A minibinder against a Microbacteriaceae VOC family protein

The target is a VOC family protein from Microbacteriaceae: MTAYLTTRAGFIITAKDVSALAKFYVEGFDFELTTMFEDPPYAILVKEGMRLSLTEDGTRGDDIPEFTFSLDTNRDARSTCMVLEVDSCDAARAELESRGVTMRSETFRPPWGGARFFCEDPEHNLIEIEELA

The starting binder has 79 residues: GLDEDRYEPLNLPAVVRRRNAKGEVVPAEGDVYRDRETGELVMKLTRASDDVSAYDMDENGVFKLSPKLSKSIDNVLDR

The site comprises a target helix bearing S19, A22, K23 and V26, a strand from E32 to F37, and the loop residues E38 and D39. The binder's second strand pairs with the target strand through the backbones of P13 and V15. Its helix lays L69, I73 and V76 against the target, and its S66 hydrogen-bonds to target E38. All structures and binding outcomes here are computational predictions, and none comes from an assay. Each candidate carries swaps in the best design so far, initially the starting binder.

1. R17N/K68M changes two peripheral residues: R17 grazes target E38 and D39, and K68 grazes target P41. Relative to the start, the pair greatly weakens the predicted association. No reliable pose emerges. Both swaps remove positive charge near an acidic loop, which may matter more than such light contacts suggest.

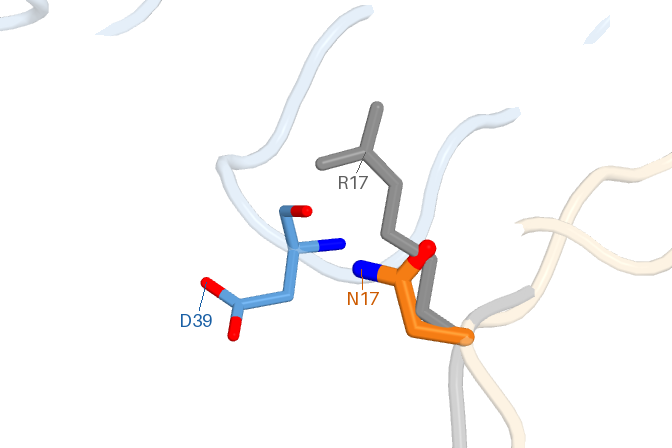
R17N near target D39, overlaid on the earlier pose, with the old side chain gray, the new one orange and target residues blue. Only one of the repeated predictions is pictured each time, with dashes for its possible hydrogen bonds; the discussion ignores those that don't recur across predictions.

2. A14G removes a methyl group in the binder's pairing strand, where A14 only brushes target M36. The swap impairs predicted binding. The model cannot place this candidate with confidence. Glycine makes a backbone more flexible, so it plausibly loosens a strand that must stay extended to pair.

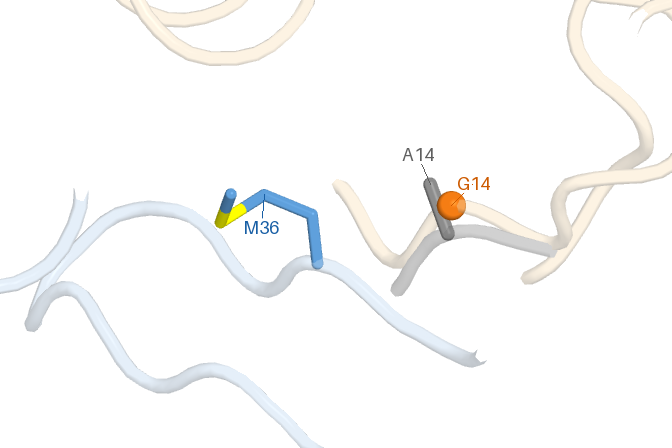
A14G beside target M36.

3. L69N/N75Y alters the binder helix, where L69 packs against target M36 and E38, and N75 makes a backbone hydrogen bond to target K23. Against the start, the variant loses heavily on predicted affinity. Its pose is uncertain. A polar amide is probably a poor partner for methionine, though the bulky tyrosine could also contribute.

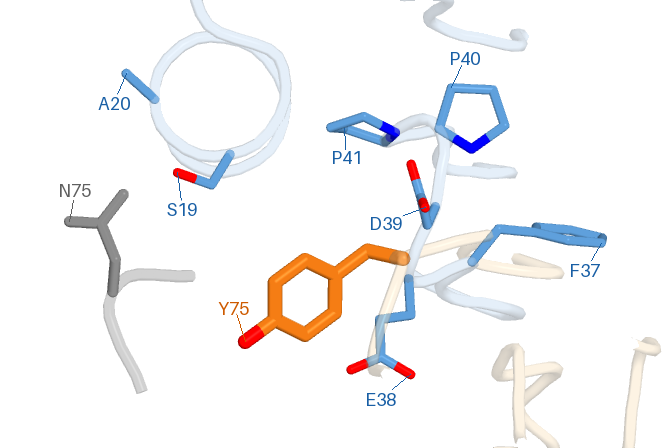
N75Y overlaid on the earlier pose, with target S19, A20 and F37 through P41.

4. L12I/V16Q changes the binder strand: L12 rests on target L33, T34 and T35, and V16 on target E38. The predicted association becomes much weaker. There is no dependable pose to inspect. Isoleucine branches closer to the backbone than leucine and may fit badly, while glutamine gives up valine's strong preference for strands.

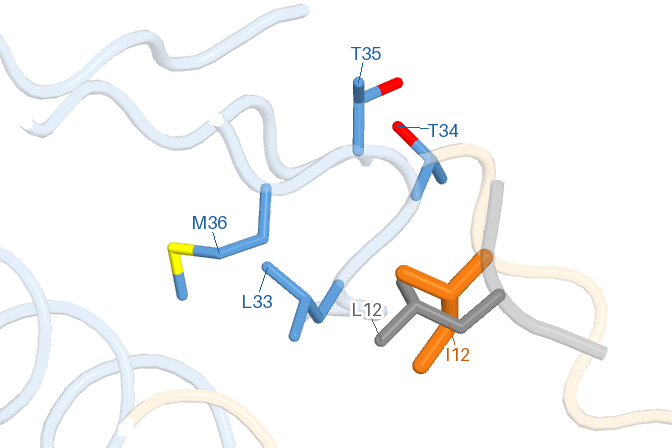
L12I against target L33, T34, T35 and M36.

5. L12I/D74S combines the same swap over target L33 to T35 with one at D74, a helix residue without a steady target contact. Modelled binding is badly impaired. Again the complex is poorly defined. L12I is the shared change and so the likelier cause, although it has not been tested alone.

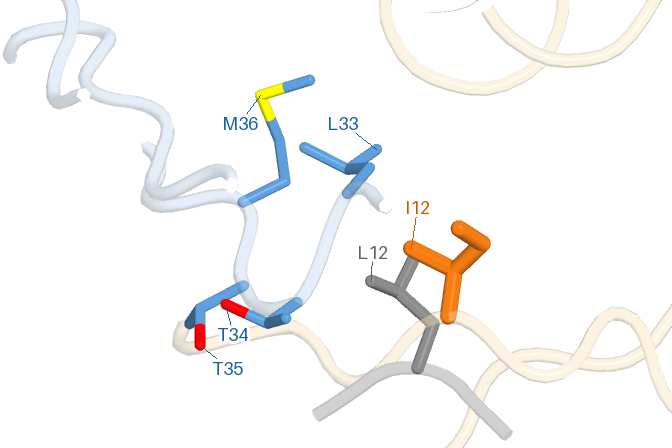
L12I with target L33 through M36.

6. L69N alone replaces the leucine lying on target M36 and E38. This variant loses to the start by a wide margin on predicted affinity. No convincing pose is found. This swap could by itself account for candidate 3, and it suggests that target M36 needs nonpolar cover, which a shorter, polar asparagine cannot supply.

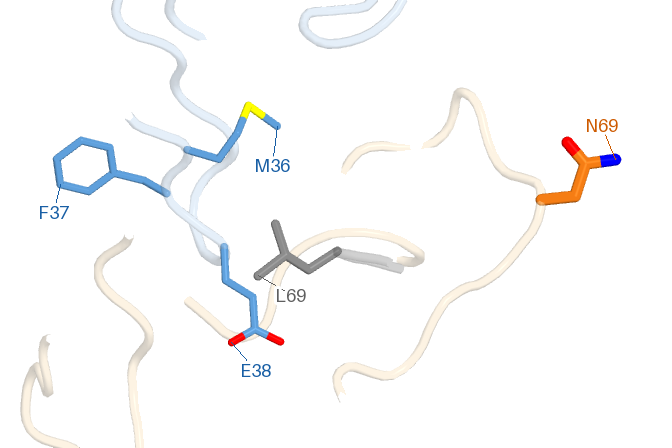
L69N overlaid on the earlier pose, near target M36, F37 and E38.

7. R17A/K68L puts nonpolar side chains where R17 skims target E38 and D39 and K68 skims target P41. The pair sharply weakens the predicted association. The binder's placement is again unresolved. Two different ways of neutralizing these positions now agree, which hints that at least one positive charge helps beside the acidic loop.

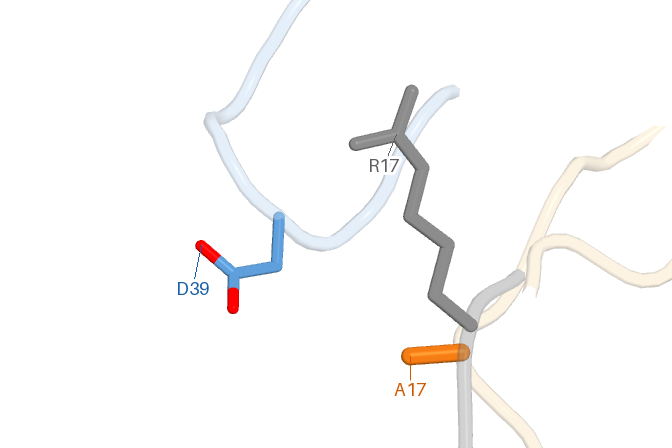
R17A near target D39.

8. P27N/N75T changes P27, in the binder's third strand with no lasting target contact, and N75, which makes the backbone hydrogen bond to target K23. Predicted binding improves, and this becomes the best design so far. T75 keeps that bond and adds packing on target S19, while N27 stays out of contact. Binder R17 also gains a hydrogen bond to the backbone at target E38. Threonine's methyl group may suit the target helix, but removing a proline could also help the binder's own sheet, so the credit cannot be assigned.

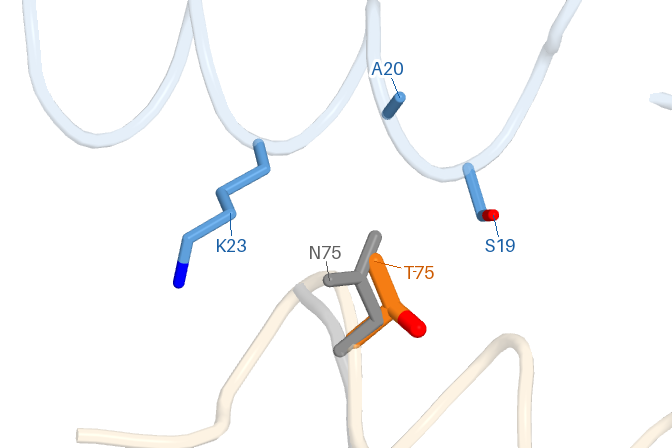
N75T beside target S19, A20 and K23.

9. P13T, added to P27N/N75T, replaces a proline whose backbone hydrogen-bonds to that of target M36. Against the best design so far, the variant wins by a large margin on predicted affinity and is carried forward. T13 pairs with the backbones of both target T34 and M36 and packs on target T35, and binder N11 gains a hydrogen bond to target E32. The likely reason is that proline has no amide hydrogen to donate. Threonine supplies one, extending the ladder of bonds between the strands, and its branched side chain favors the strand conformation.

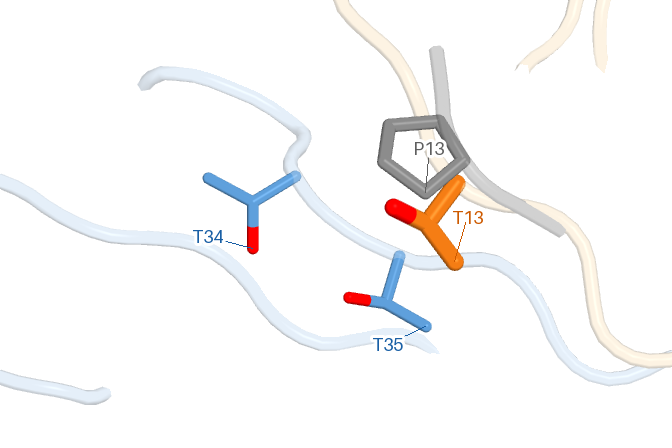
P13T alongside target T34 and T35.

10. L12A/I73L shortens the leucine on target L33 to T35 and reshapes I73, which packs on target M36. Relative to the best design so far, the predicted association weakens. A12 barely reaches target L33 and T34, whereas L73 still meets M36. T13 trades its packing on target T35 for hydrogen bonds to T34 and T35, and binder T75 gains packing on target K23, but the bond from N11 to target E32 goes. Lost leucine packing is the simplest explanation, though I73L may share the blame.

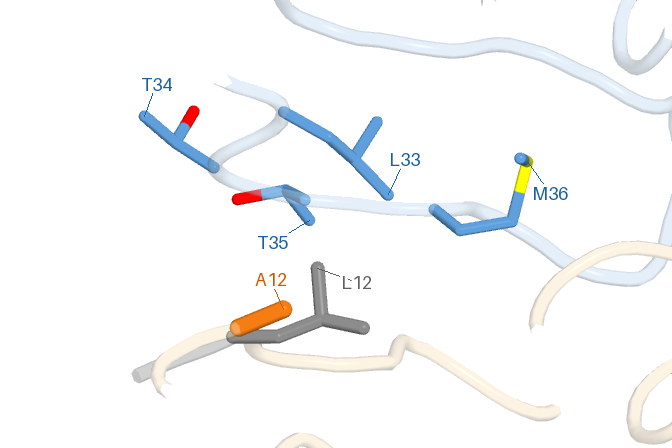
L12A facing target L33, T34, T35 and M36.

11. I73F puts an aromatic ring in place of the isoleucine on target M36. It impairs predicted binding. F73 reaches target L33 as well as M36, but its neighbors lose ground: L69 leaves target M36, L12 leaves target T35, and N11 loses its bond to target E32. The ring appears too large to fit without disturbing the surrounding packing.

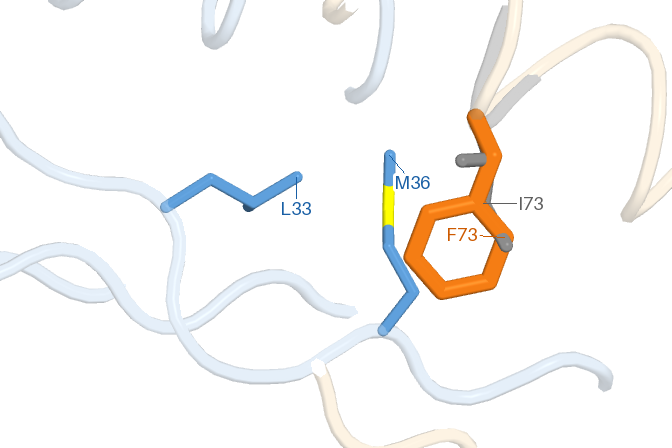
I73F near target L33 and M36.

12. T13I/T75D changes both introduced threonines: T13 pairs with target T34 and M36 and packs on T35, while T75 contacts target S19 and K23. The variant roughly ties on predicted affinity and is not adopted. I13 preserves the backbone pairing and the packing, consistent with the amide hydrogen mattering more than the hydroxyl. D75 keeps the bond to target K23 but loses S19, and N11 lets go of target E32. Those two contacts may be dispensable, unless one swap is offsetting the other.

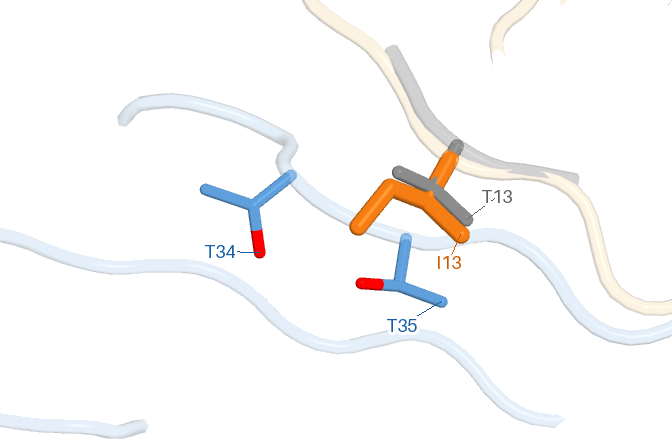
T13I alongside target T34 and T35.

13. D74E lengthens an acidic helix residue that has no persistent target contact. The predicted association is essentially unaltered, so D74 stays. E74 makes no steady contact either, as one might expect when the charge is conserved at a position outside the interface.

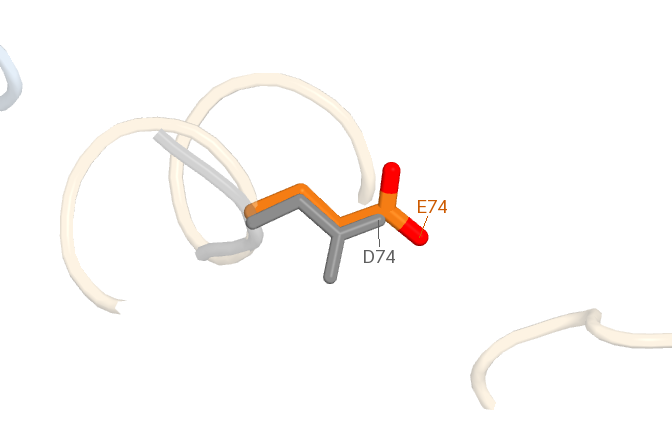
D74E, with no target residue close enough to be drawn.

14. L12I/T13I places two isoleucines where L12 packs on target L33 to T35 and T13 pairs with target T34 and M36. Predicted binding is severely impaired. The candidate has no trustworthy pose. Since I13 was tolerated in candidate 12, suspicion falls on L12I, which has accompanied a large loss every time. The surface there seems to need leucine's shape as well as its hydrophobicity.

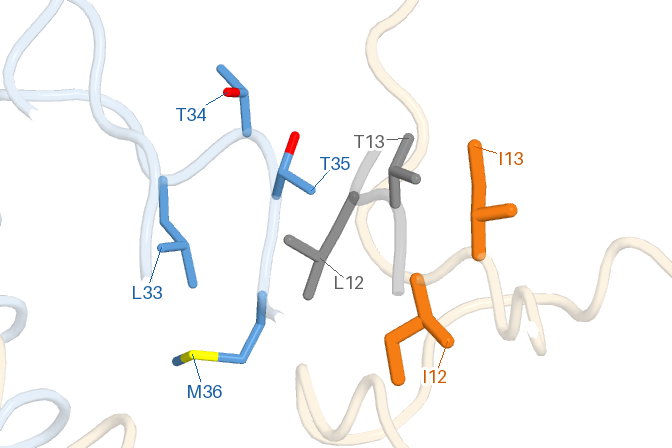
T13I and L12I overlaid on the earlier pose, with target L33 through M36.

15. V16F/I73L enlarges V16, now only lightly touching target E38, and changes the isoleucine on target M36. The variant loses heavily on predicted affinity. F16 packs on target E38, as does binder K68, and L73 retains M36. These contacts do not explain the loss. A ring may sit poorly beside a carboxylate, but I73L also appeared in the weakened candidate 10, so neither swap is cleared.

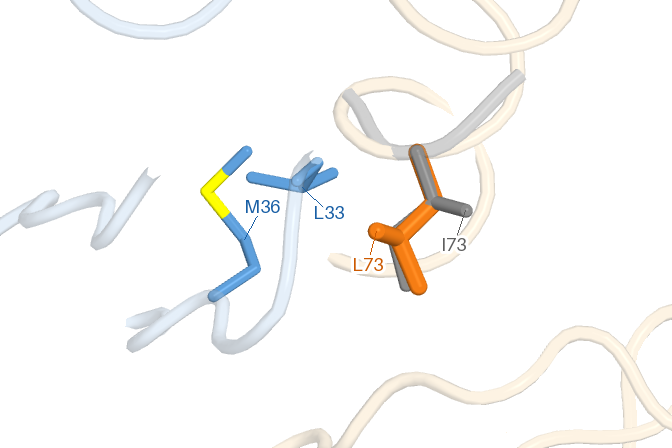
I73L near target L33 and M36.

16. V16A/V76Y trims the valine at the edge of target E38 and enlarges V76, which sits on target S19, A22 and L33. The predicted association is greatly weakened. A16 still only grazes E38. Y76 spreads over target A22, K23, V26 and L33 but leaves S19, which now makes a backbone hydrogen bond with binder S72. Meanwhile L69 loses target M36, L12 loses target T34, and N11 loses target E32. As with F73, a large ring may displace the helix, though alanine could also destabilize the strand.

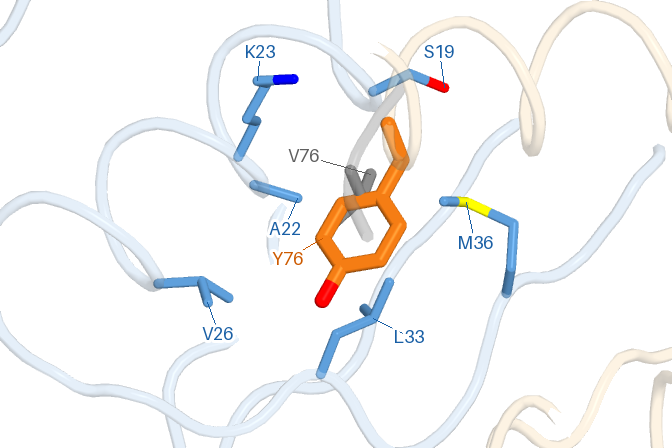
V76Y among target S19, A22, K23, V26, L33 and M36.

The best design overall is candidate 9, which carries P13T/P27N/N75T and is predicted to bind far better than the start, with a confidently modelled interface: GLDEDRYEPLNLTAVVRRRNAKGEVVNAEGDVYRDRETGELVMKLTRASDDVSAYDMDENGVFKLSPKLSKSIDTVLDR

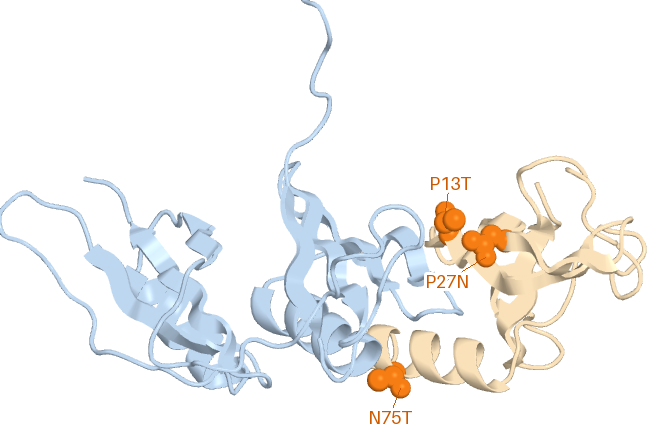
The final complex, with the target pale blue, the binder pale orange and side chains that differ from the start as orange spheres.

The predictions favor, above all, a binder strand that pairs fully with the target's. Binder positions 13 and 15 make the backbone bonds to target T34, M36 and E38, with V15 also packing on target F37. Position 13 does best with a strand-forming residue that has an amide hydrogen, such as threonine or apparently isoleucine. Proline at 13 and glycine at 14 are disfavored.

Around that strand, the predictions favor aliphatic side chains of the existing sizes: leucine at 12 over target L33 to T35, L69 and I73 on target M36, and V76 against the target helix, with threonine serving at 75. Asparagine at 69 and phenylalanine at 73 are best avoided. So, on the less direct evidence of paired swaps, are isoleucine or alanine at 12, leucine at 73, tyrosine at 76 and replacements for V16.

At the target's acidic loop, the final model has S66 hydrogen-bonded to target E38 and R17 in a salt bridge with target D39. The predictions favor keeping positive charge there, although the roles of binder R17 and K68 are never separated.